Changing a minibinder against a bacterial lipocalin-like protein

The target was a bacterial lipocalin-like domain-containing protein, with this sequence: MKRYLNWLLVAVLSSAFIMSACSKSDSGTNNDKEQLPIVGSWLSEGQNVAPLLLGLGIVKIEAQFNDDNTYTVVSYDTSNAMVTYEGTYTAEKSDVDNIYNITINQSKPTALTSVGIFMVDETKDPREMTYEIVQTQPDIGATPPTPKDGFGSTNGGALGTWNVQKYVEVK

The starting design was an 83-residue helical minibinder: SEEEVERQFLEVLAKMVEADEKVQADMKGILRRGDAEAALKRMQEFHALMESYRREVEERSPQHPEEFREVKKAFVAEVAAFI

Predicted starting complex, target first:
Amino acid sequence: MKRYLNWLLVAVLSSAFIMSACSKSDSGTNNDKEQLPIVGSWLSEGQNVAPLLLGLGIVKIEAQFNDDNTYTVVSYDTSNAMVTYEGTYTAEKSDVDNIYNITINQSKPTALTSVGIFMVDETKDPREMTYEIVQTQPDIGATPPTPKDGFGSTNGGALGTWNVQKYVEVK
Amino acid sequence: SEEEVERQFLEVLAKMVEADEKVQADMKGILRRGDAEAALKRMQEFHALMESYRREVEERSPQHPEEFREVKKAFVAEVAAFI
């Protein structure tokens, strides 16, 4: 038993140490610019859950993005398990209209960095969001989507829309 | 028997370790060659297999909660890559 536990811990706990954001948490842009459209509470369920996440058994996702650059995500799987992911994010407008770049620095449950894009359709009430993201550190063989190539452009388009998440804003 | 129950529990843990190692190796290659259908299929197979093992672990050995928690962490890491 202890031998198997040790092997499991080695295999499971190969968590990435994070190269933290630089020693200065630069907040210059946060002080005097408009609130990012991703700020709010979001729900993904049913067909809105990305196909890869459905393939991993995730059936619902609740996301909260705060104006202090913190976030919390709660996933729900088919076994009634909830998992909470939290950390910080940065986002910025891109050269492509209505598409933002986003970097996620997850601190819990384990440290990792993800990179992606999002777009909020503010013509809808409630607002809707399209969100495409993938882990870049530790390296898993993924290349993040870009605003220029648009949604579905993870790994040069090879994943299609299978890692594209859809959200509806909730109050 | 207690010996048989413990052996079956250890056997399930060994299969879970093997499955986790295999999915990590397979997915890295699948993503680098850009095979979206293989990626989805591999994740669906991994989920189904891990659910089967999770149920077996819960049924056989409620006195091993630490081991069960560590197995769950592997699944969470795979979800976190895309969430």
């Amino acid at each position: 038993m202890k031998r198997y536990l040790n092997w499991l811990l080695v295999a499971v706990l190969s968590s990435a140490f994070i190269m933290s954001a630089c020693s200065k948490s630069d907040s210059g842009t946060n002080n005097d610019k408009e609130q990012l459209p991703i700020v709010g509470s979001w729900l993904s369920e049913g067909q809105n859950v990305a196909p890869l996440l459905l393939g991993l058994g995730i059936v619902k996702i609740e996301a909260q993005f705060n104006d202090d650059n913190t976030y919390t995500v709660v996933s729900y799987d088919t076994s009634n398990a909830m998992v909470t992911y939290e950390g910080t994010y940065t986002a910025e407008k891109s050269d492509v209209d209505n598409i933002y770049n986003i970097t996620i620095n997850q601190s819990k449950p384990t440290a990792l960095t993800s990179v992606g894009i999002f777009m909020v359709d503010e013509t809808k009430d409630p607002r809707e969001m399209t969100y495409e993201i993938v882990q870049t550190q530790p390296d898993i063989g993924a290349t993040p989507p870009t605003p220029k190539d648009g949604f579905g452009s993870t790994n040069g388009g090879a994943l299609g829309t299978w890692n594209v998440q859809k959200y509806v804003e909730v109050k | 028997s207690e010996e048989e129950v413990e052996r079956q529990f250890l056997e399930v843990l060994a299969k879970m370790v093997e499955a986790d190692e295999k999915v990590q190796a397979d997915m890295k290659g699948i993503l680098r060659r850009g095979d979206a259908e293989a990626a989805l299929k591999r994740m669906q197979e991994f989920h189904a297999l891990m659910e089967s093992y999770r149920r077996e672990v819960e049924e056989r050995s409620p006195q091993h909660p630490e081991e069960f928690r560590e197995v769950k962490k592997a699944f969470v890491a795979e979800v976190a890559a895309f969430i």

The target site combined a helical stretch bearing Leu52, Leu53 and Leu56, strands bearing Asp77, Tyr85, Val134 and Gln135, and loops bearing Asp139, Ile140 and Leu159. It was largely hydrophobic, with some acidic groups, and the starting design had no reliable placement on the target. Nothing here was measured; every structure and binding outcome is a prediction.

The first variant put leucine in place of the binder's Glu70. Judged against the starting design, it conferred essentially no change in predicted binding. This position in helix 3 went from charged to hydrophobic, but neither version could be placed with confidence, so there were no contacts to compare. The change was set aside.

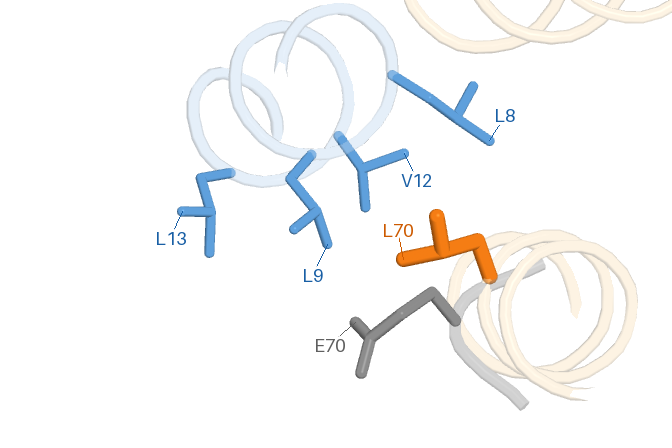
Leucine in place of Glu70, with the old side chain gray, the new one orange, and target Leu8, Leu9, Val12 and Leu13 blue. Only one of the repeated predictions is pictured each time, with dashes for its possible hydrogen bonds; the text goes by what most predictions agree on, which may be fewer bonds.

The variant with tyrosine in place of Ala81 was predicted to be a stronger binder than the start. The binder now had a defined pose, in which Tyr81, in its C-terminal tail, made a backbone-to-backbone hydrogen bond with target Gln135 and lay against that residue and target Ile140. The broad ring probably offered packing surface that alanine lacked. This became the best design so far.

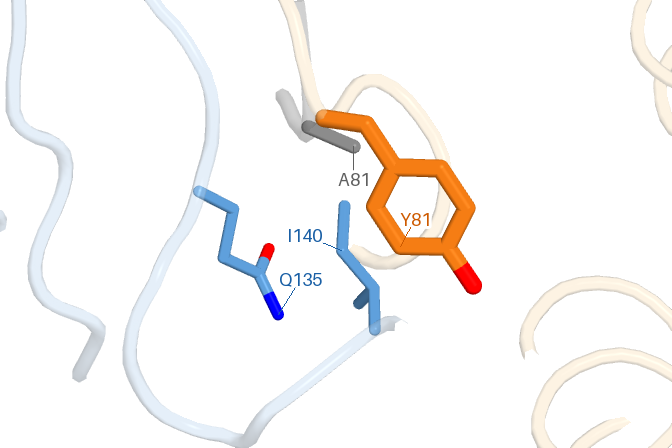
Tyrosine in place of Ala81, with target Gln135 and Ile140.

With leucine in place of Glu67 and aspartate in place of Glu70, affinity was estimated to be lower than that of the best design so far. In helix 3, position 67 lost its contact with target Met1, while Asp70 only grazed target Leu5 and Leu8. Binder Ala77 also left target Tyr85 and Pro109. Neither change could be blamed alone.

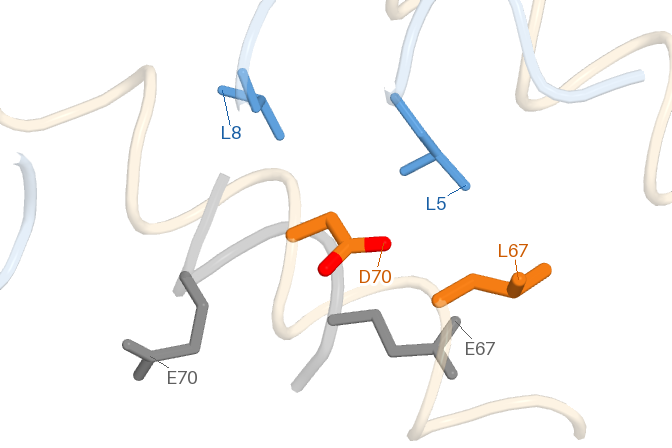
Leucine in place of Glu67 and aspartate in place of Glu70, with target Leu5 and Leu8 and the old binder overlaid on the new pose.

Next came arginine in place of Lys72, and its modelled binding was far stronger. Lysine at this helix 3 position had no stable partner, whereas arginine formed a salt bridge with target Asp77. The pose shifted, adding backbone hydrogen bonds from binder Arg32 and Gln44 to target Gly141 and Gly55, and shedding contacts near the target's N-terminus. The gain may have owed more to this reseating than to the bridge itself. Arg72 was carried forward.

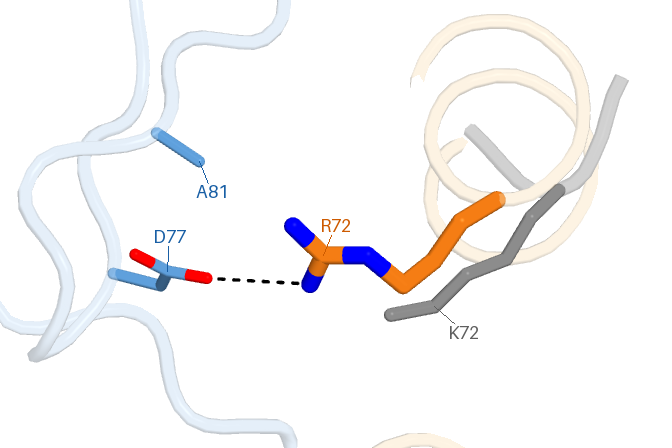
Arginine in place of Lys72, with target Asp77 and Ala81.

For the binder carrying tyrosine in place of His64, the predicted association was strongly disfavored relative to the best design so far. Neither residue, early in helix 3, held a target contact, so nothing local explained it. Farther away, binder Lys28 lost its salt bridge with target Asp139, and binder Arg32 its hydrogen bond with target Gly141, suggesting an indirect effect.

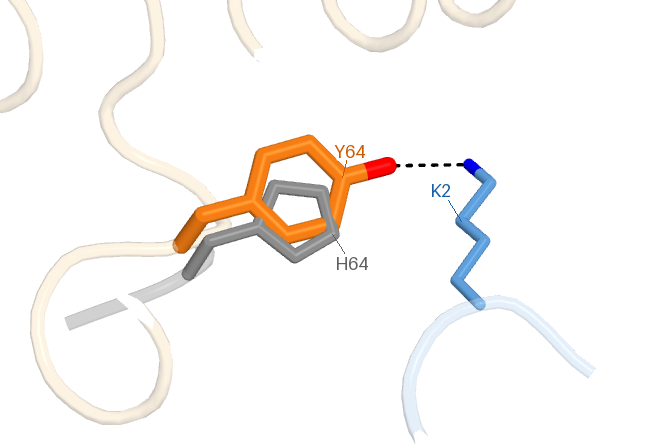
Tyrosine in place of His64, with target Lys2.

As I read the prediction, tryptophan in place of Phe82 was a non-event for binding. Both rings at this tail position nestled against target Leu52, Leu53, Val134 and Asn163, although tryptophan missed target Leu159. This mostly hydrophobic patch seemed to accept a larger aromatic group without rewarding it, and phenylalanine stayed.

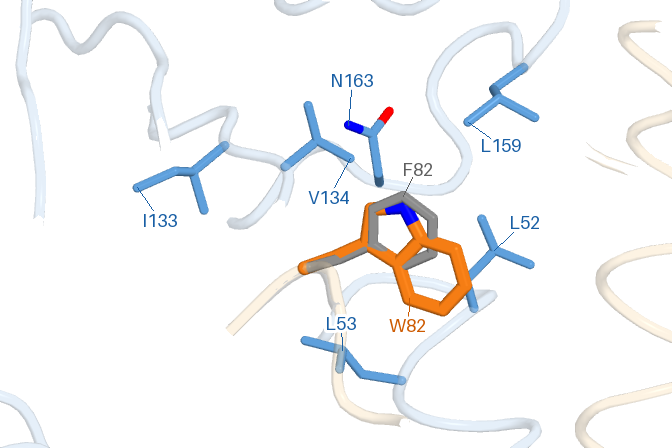
Tryptophan in place of Phe82, with target Leu52, Leu53, Ile133, Val134, Leu159 and Asn163.

Judged against the best design so far, aspartate in place of Glu67 together with leucine in place of Val76 conferred no real change in computed binding. In helix 3, position 67 remained free of the target, and leucine met target Leu56 as valine had. Binder Phe46 lost its packing and binder His47 its hydrogen bond with that same leucine, at no evident net cost. Neither change was kept.

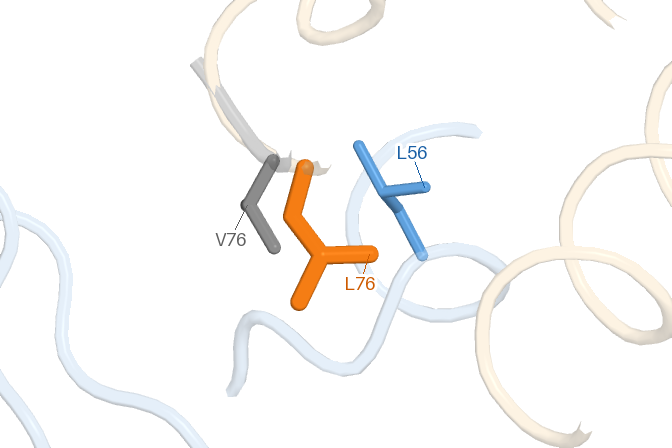
Leucine in place of Val76, with target Leu56.

The variant with alanine back in place of Tyr81 was predicted to be a far weaker binder. The backbone hydrogen bond with target Gln135 survived, but the packing against target Ile140 vanished, the pose moved, and the backbone bonds from binder Arg32 and Gln44 were lost. This reversal pointed to the tyrosine side chain as an anchor, since the backbone bond was available to either residue.

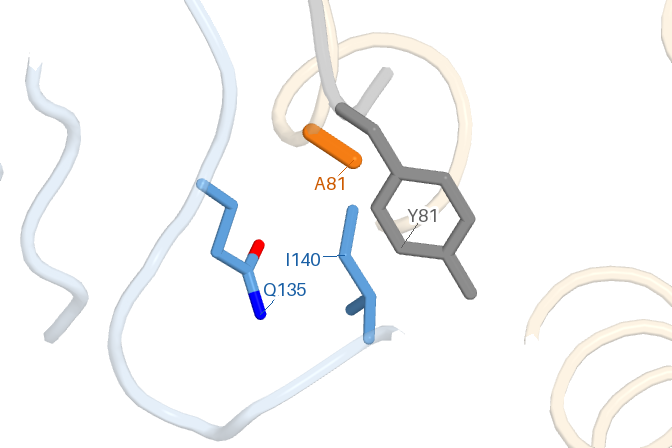
Alanine in place of Tyr81, with target Gln135 and Ile140.

With leucine in place of His47, in helix 2, affinity was estimated to be lower. Histidine had touched target Leu56 and Gly57 and hydrogen-bonded to the backbone of Leu56. Leucine, whose side chain cannot make that bond, kept only the Leu56 packing, and the pose shifted. A flat, polar ring seemed to fit better, though the bond alone may not explain why, since an earlier variant had lost it harmlessly.

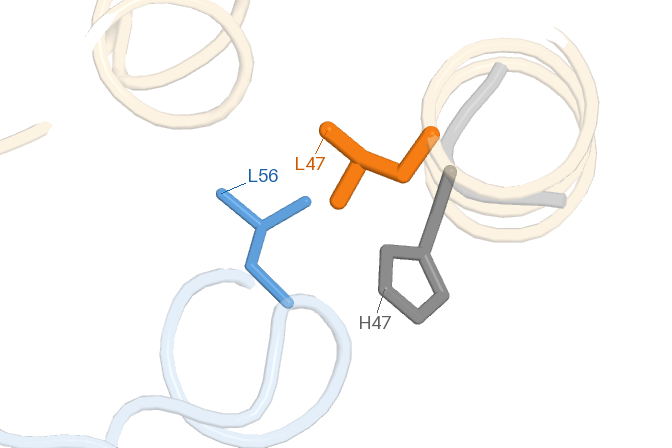
Leucine in place of His47, with target Leu56 and the old binder overlaid on the new pose.

The next variant had proline in place of Val71 and isoleucine in place of Ala77, and its modelled binding was far weaker. Val71 had brushed target Leu8, and Ala77 target Val83, Tyr85 and Pro109. Neither replacement held a contact, and the binder moved. Proline may have disrupted helix 3, or isoleucine may have been too bulky for a close approach; the two effects could not be separated.

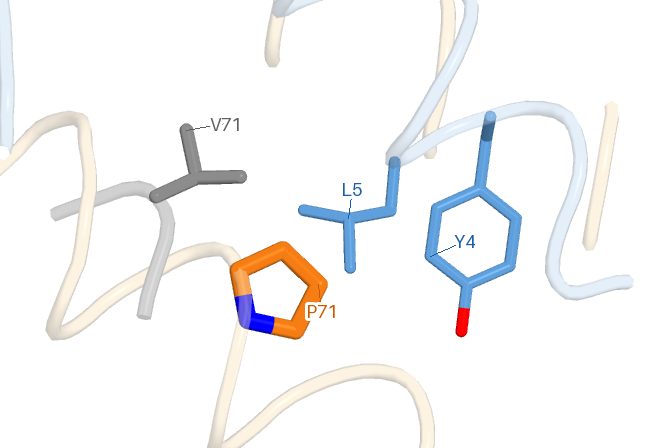
Proline in place of Val71, with target Tyr4 and Leu5 and the old binder overlaid on the new pose.

For the binder carrying alanine in place of Pro65 and arginine in place of Glu78, the predicted association was favored over the best design so far. The contacts did not explain this: Glu78 had only skimmed target Gln135, and Pro65, Ala65 and Arg78 had no lasting target partner. Alanine might have steadied helix 3, or the added positive charge might have suited the site's acidic groups. Both changes were carried forward, with the credit unassigned.

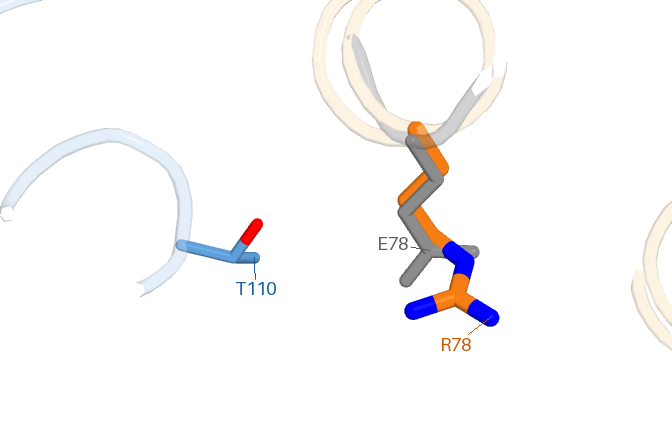
Arginine in place of Glu78, with target Thr110.

The way I see it, tyrosine in place of Ala80 was a large loss for predicted binding. Alanine in the tail had rested against target Tyr85, whereas the new ring lay against target Leu53, Leu56 and Ile58. The pose shifted, and binder Gln44, Phe46 and His47 each lost an earlier contact. There was probably too little room for a ring where the methyl group had been.

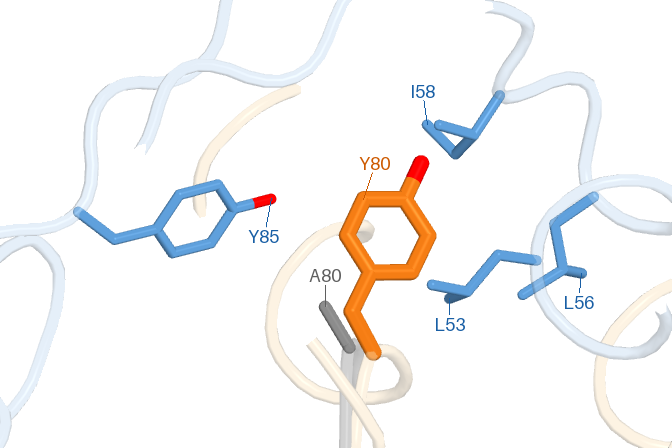
Tyrosine in place of Ala80, with target Leu53, Leu56, Ile58 and Tyr85 and the old binder overlaid on the new pose.

Judged against the best design so far, tyrosine in place of Val76 conferred no appreciable change in predicted binding. The ring made only glancing contact with target Leu56, where valine had packed. The salt bridge from binder Arg72 to target Asp77 also disappeared, suggesting that the interface could manage without it. Valine stayed.

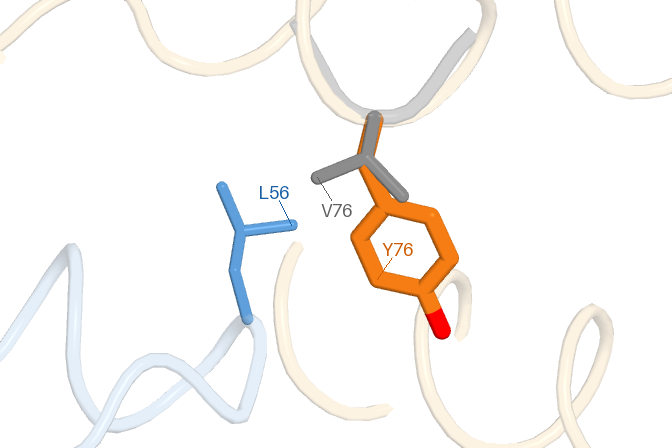
Tyrosine in place of Val76, with target Leu56.

The variant with valine in place of Met43 was computed to bind about as well as the best design so far. Methionine had reached from helix 2 to target Gly55 and Leu56, while the shorter valine reached only Gly55, and binder Gln44 lost its backbone bond to that glycine. The longer reach was apparently dispensable, but with nothing gained, methionine remained.

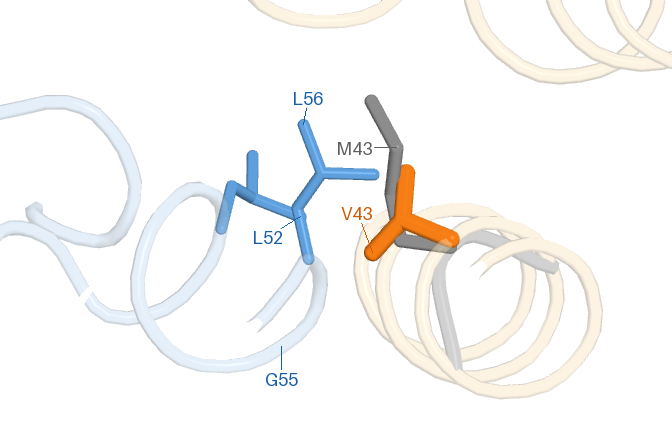
Valine in place of Met43, with target Leu52, Gly55 and Leu56 and the old binder overlaid on the new pose.

With methionine in place of Ser61, affinity was estimated to be close to that of the best design so far. Neither residue, in the loop before helix 3, engaged the target, so the added hydrophobic surface presumably had nothing to cover. The change was dropped.

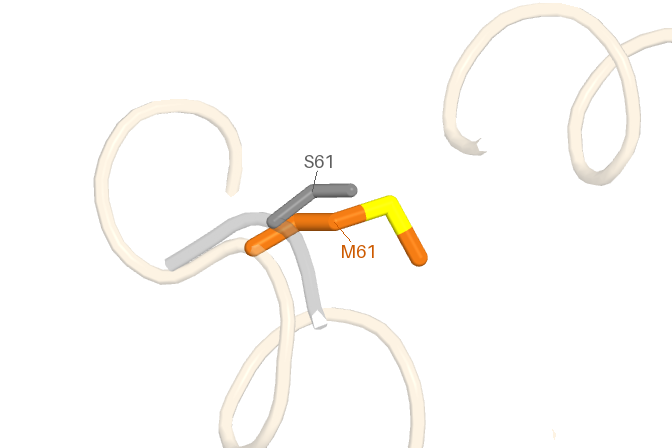
Methionine in place of Ser61, with the old binder overlaid on the new pose and no target residue near enough to draw.

Then came arginine in place of Lys73 with leucine in place of Phe82, and modelled binding was weaker. Arginine, in helix 3, preserved lysine's hydrogen bond to the backbone of target Met82. Leucine stayed on the hydrophobic patch but lost target Leu159, and binder Phe46, His47 and Ala77 lost contacts too. Tryptophan had missed Leu159 without penalty, so I suspect the loss of aromatic bulk, although the arginine could also have been responsible.

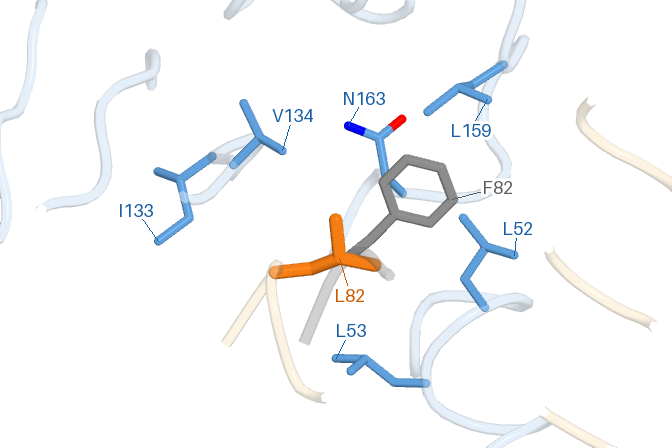
Leucine in place of Phe82, with target Leu52, Leu53, Ile133, Val134, Leu159 and Asn163.

For the binder carrying lysine in place of Phe46, the predicted association was disfavored. Phenylalanine in helix 2 had pressed against target Leu56, which lysine scarcely reached. Binder Val76 also left that leucine, and binder Arg32 and Lys73 lost hydrogen bonds to the target. A flexible, charged side chain was probably a poor substitute in this hydrophobic cluster.

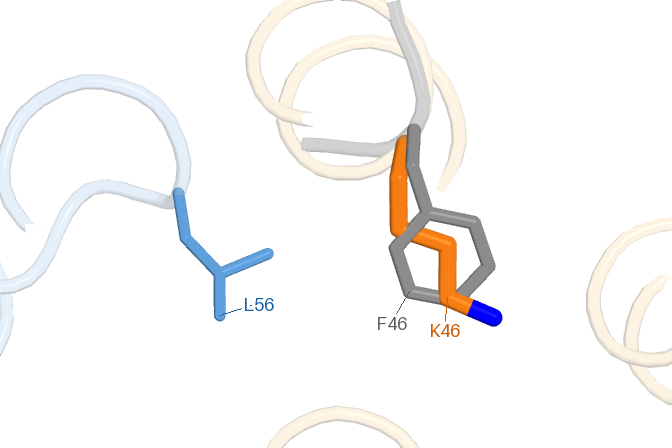
Lysine in place of Phe46, with target Leu56 and the old binder overlaid on the new pose.

To my eye, lysine in place of Glu58 together with lysine in place of Arg72 was a non-event for predicted binding. Position 58, in helix 2, had no target partner either way, and Lys72 now bridged to target Asp77 just as arginine had. Arginine's earlier advantage therefore seemed to depend on the surrounding sequence, though the change at 58 could have masked a loss. Neither change was kept.

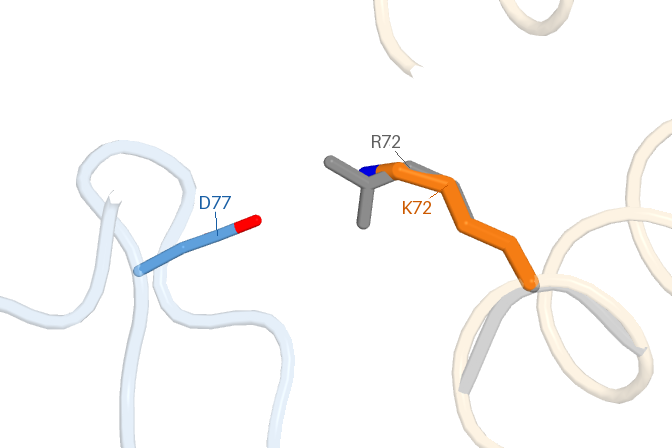
Lysine in place of Arg72, with target Asp77 and the old binder overlaid on the new pose.

The best design overall carried alanine in place of Pro65, arginine in place of Lys72, arginine in place of Glu78 and tyrosine in place of Ala81. It was predicted to bind far better than the start, with a confidently modelled interface, and its sequence was: SEEEVERQFLEVLAKMVEADEKVQADMKGILRRGDAEAALKRMQEFHALMESYRREVEERSPQHAEEFREVRKAFVARVAYFI

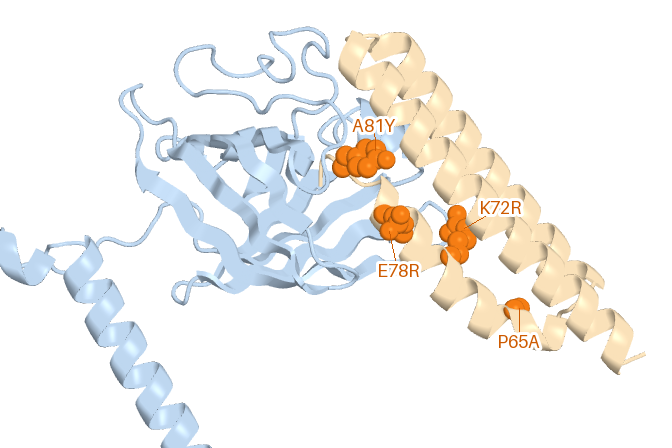
The whole final complex, with the target pale blue, the binder pale orange, and side chains that differ from the start as orange spheres.

So what did this target want from a binder? The predictions favored a tail with a small residue at 80 against target Tyr85, a tyrosine at 81 against target Gln135 and Ile140, and probably an aromatic ring at 82 against target Leu52, Leu53 and Val134. Around target Leu56, they favored phenylalanine at binder position 46 and histidine at 47, while 43 and 76 tolerated the other uncharged side chains tried. At 72, facing target Asp77, they favored arginine, although lysine could form the same bridge in a later variant. Binder Lys28 and Arg32 also paired with target Asp139, but were never varied.

The predictions argued against bulk at 80, alanine at 81, lysine at 46, leucine at 47 and tyrosine at 64, even though that last position made no steady contact. They also disfavored proline at 71 combined with isoleucine at 77, and leucine at 67 combined with aspartate at 70. Above all, they favored aromatic rings in particular places: the same change from alanine to tyrosine helped predicted binding at 81 and greatly harmed it one residue away.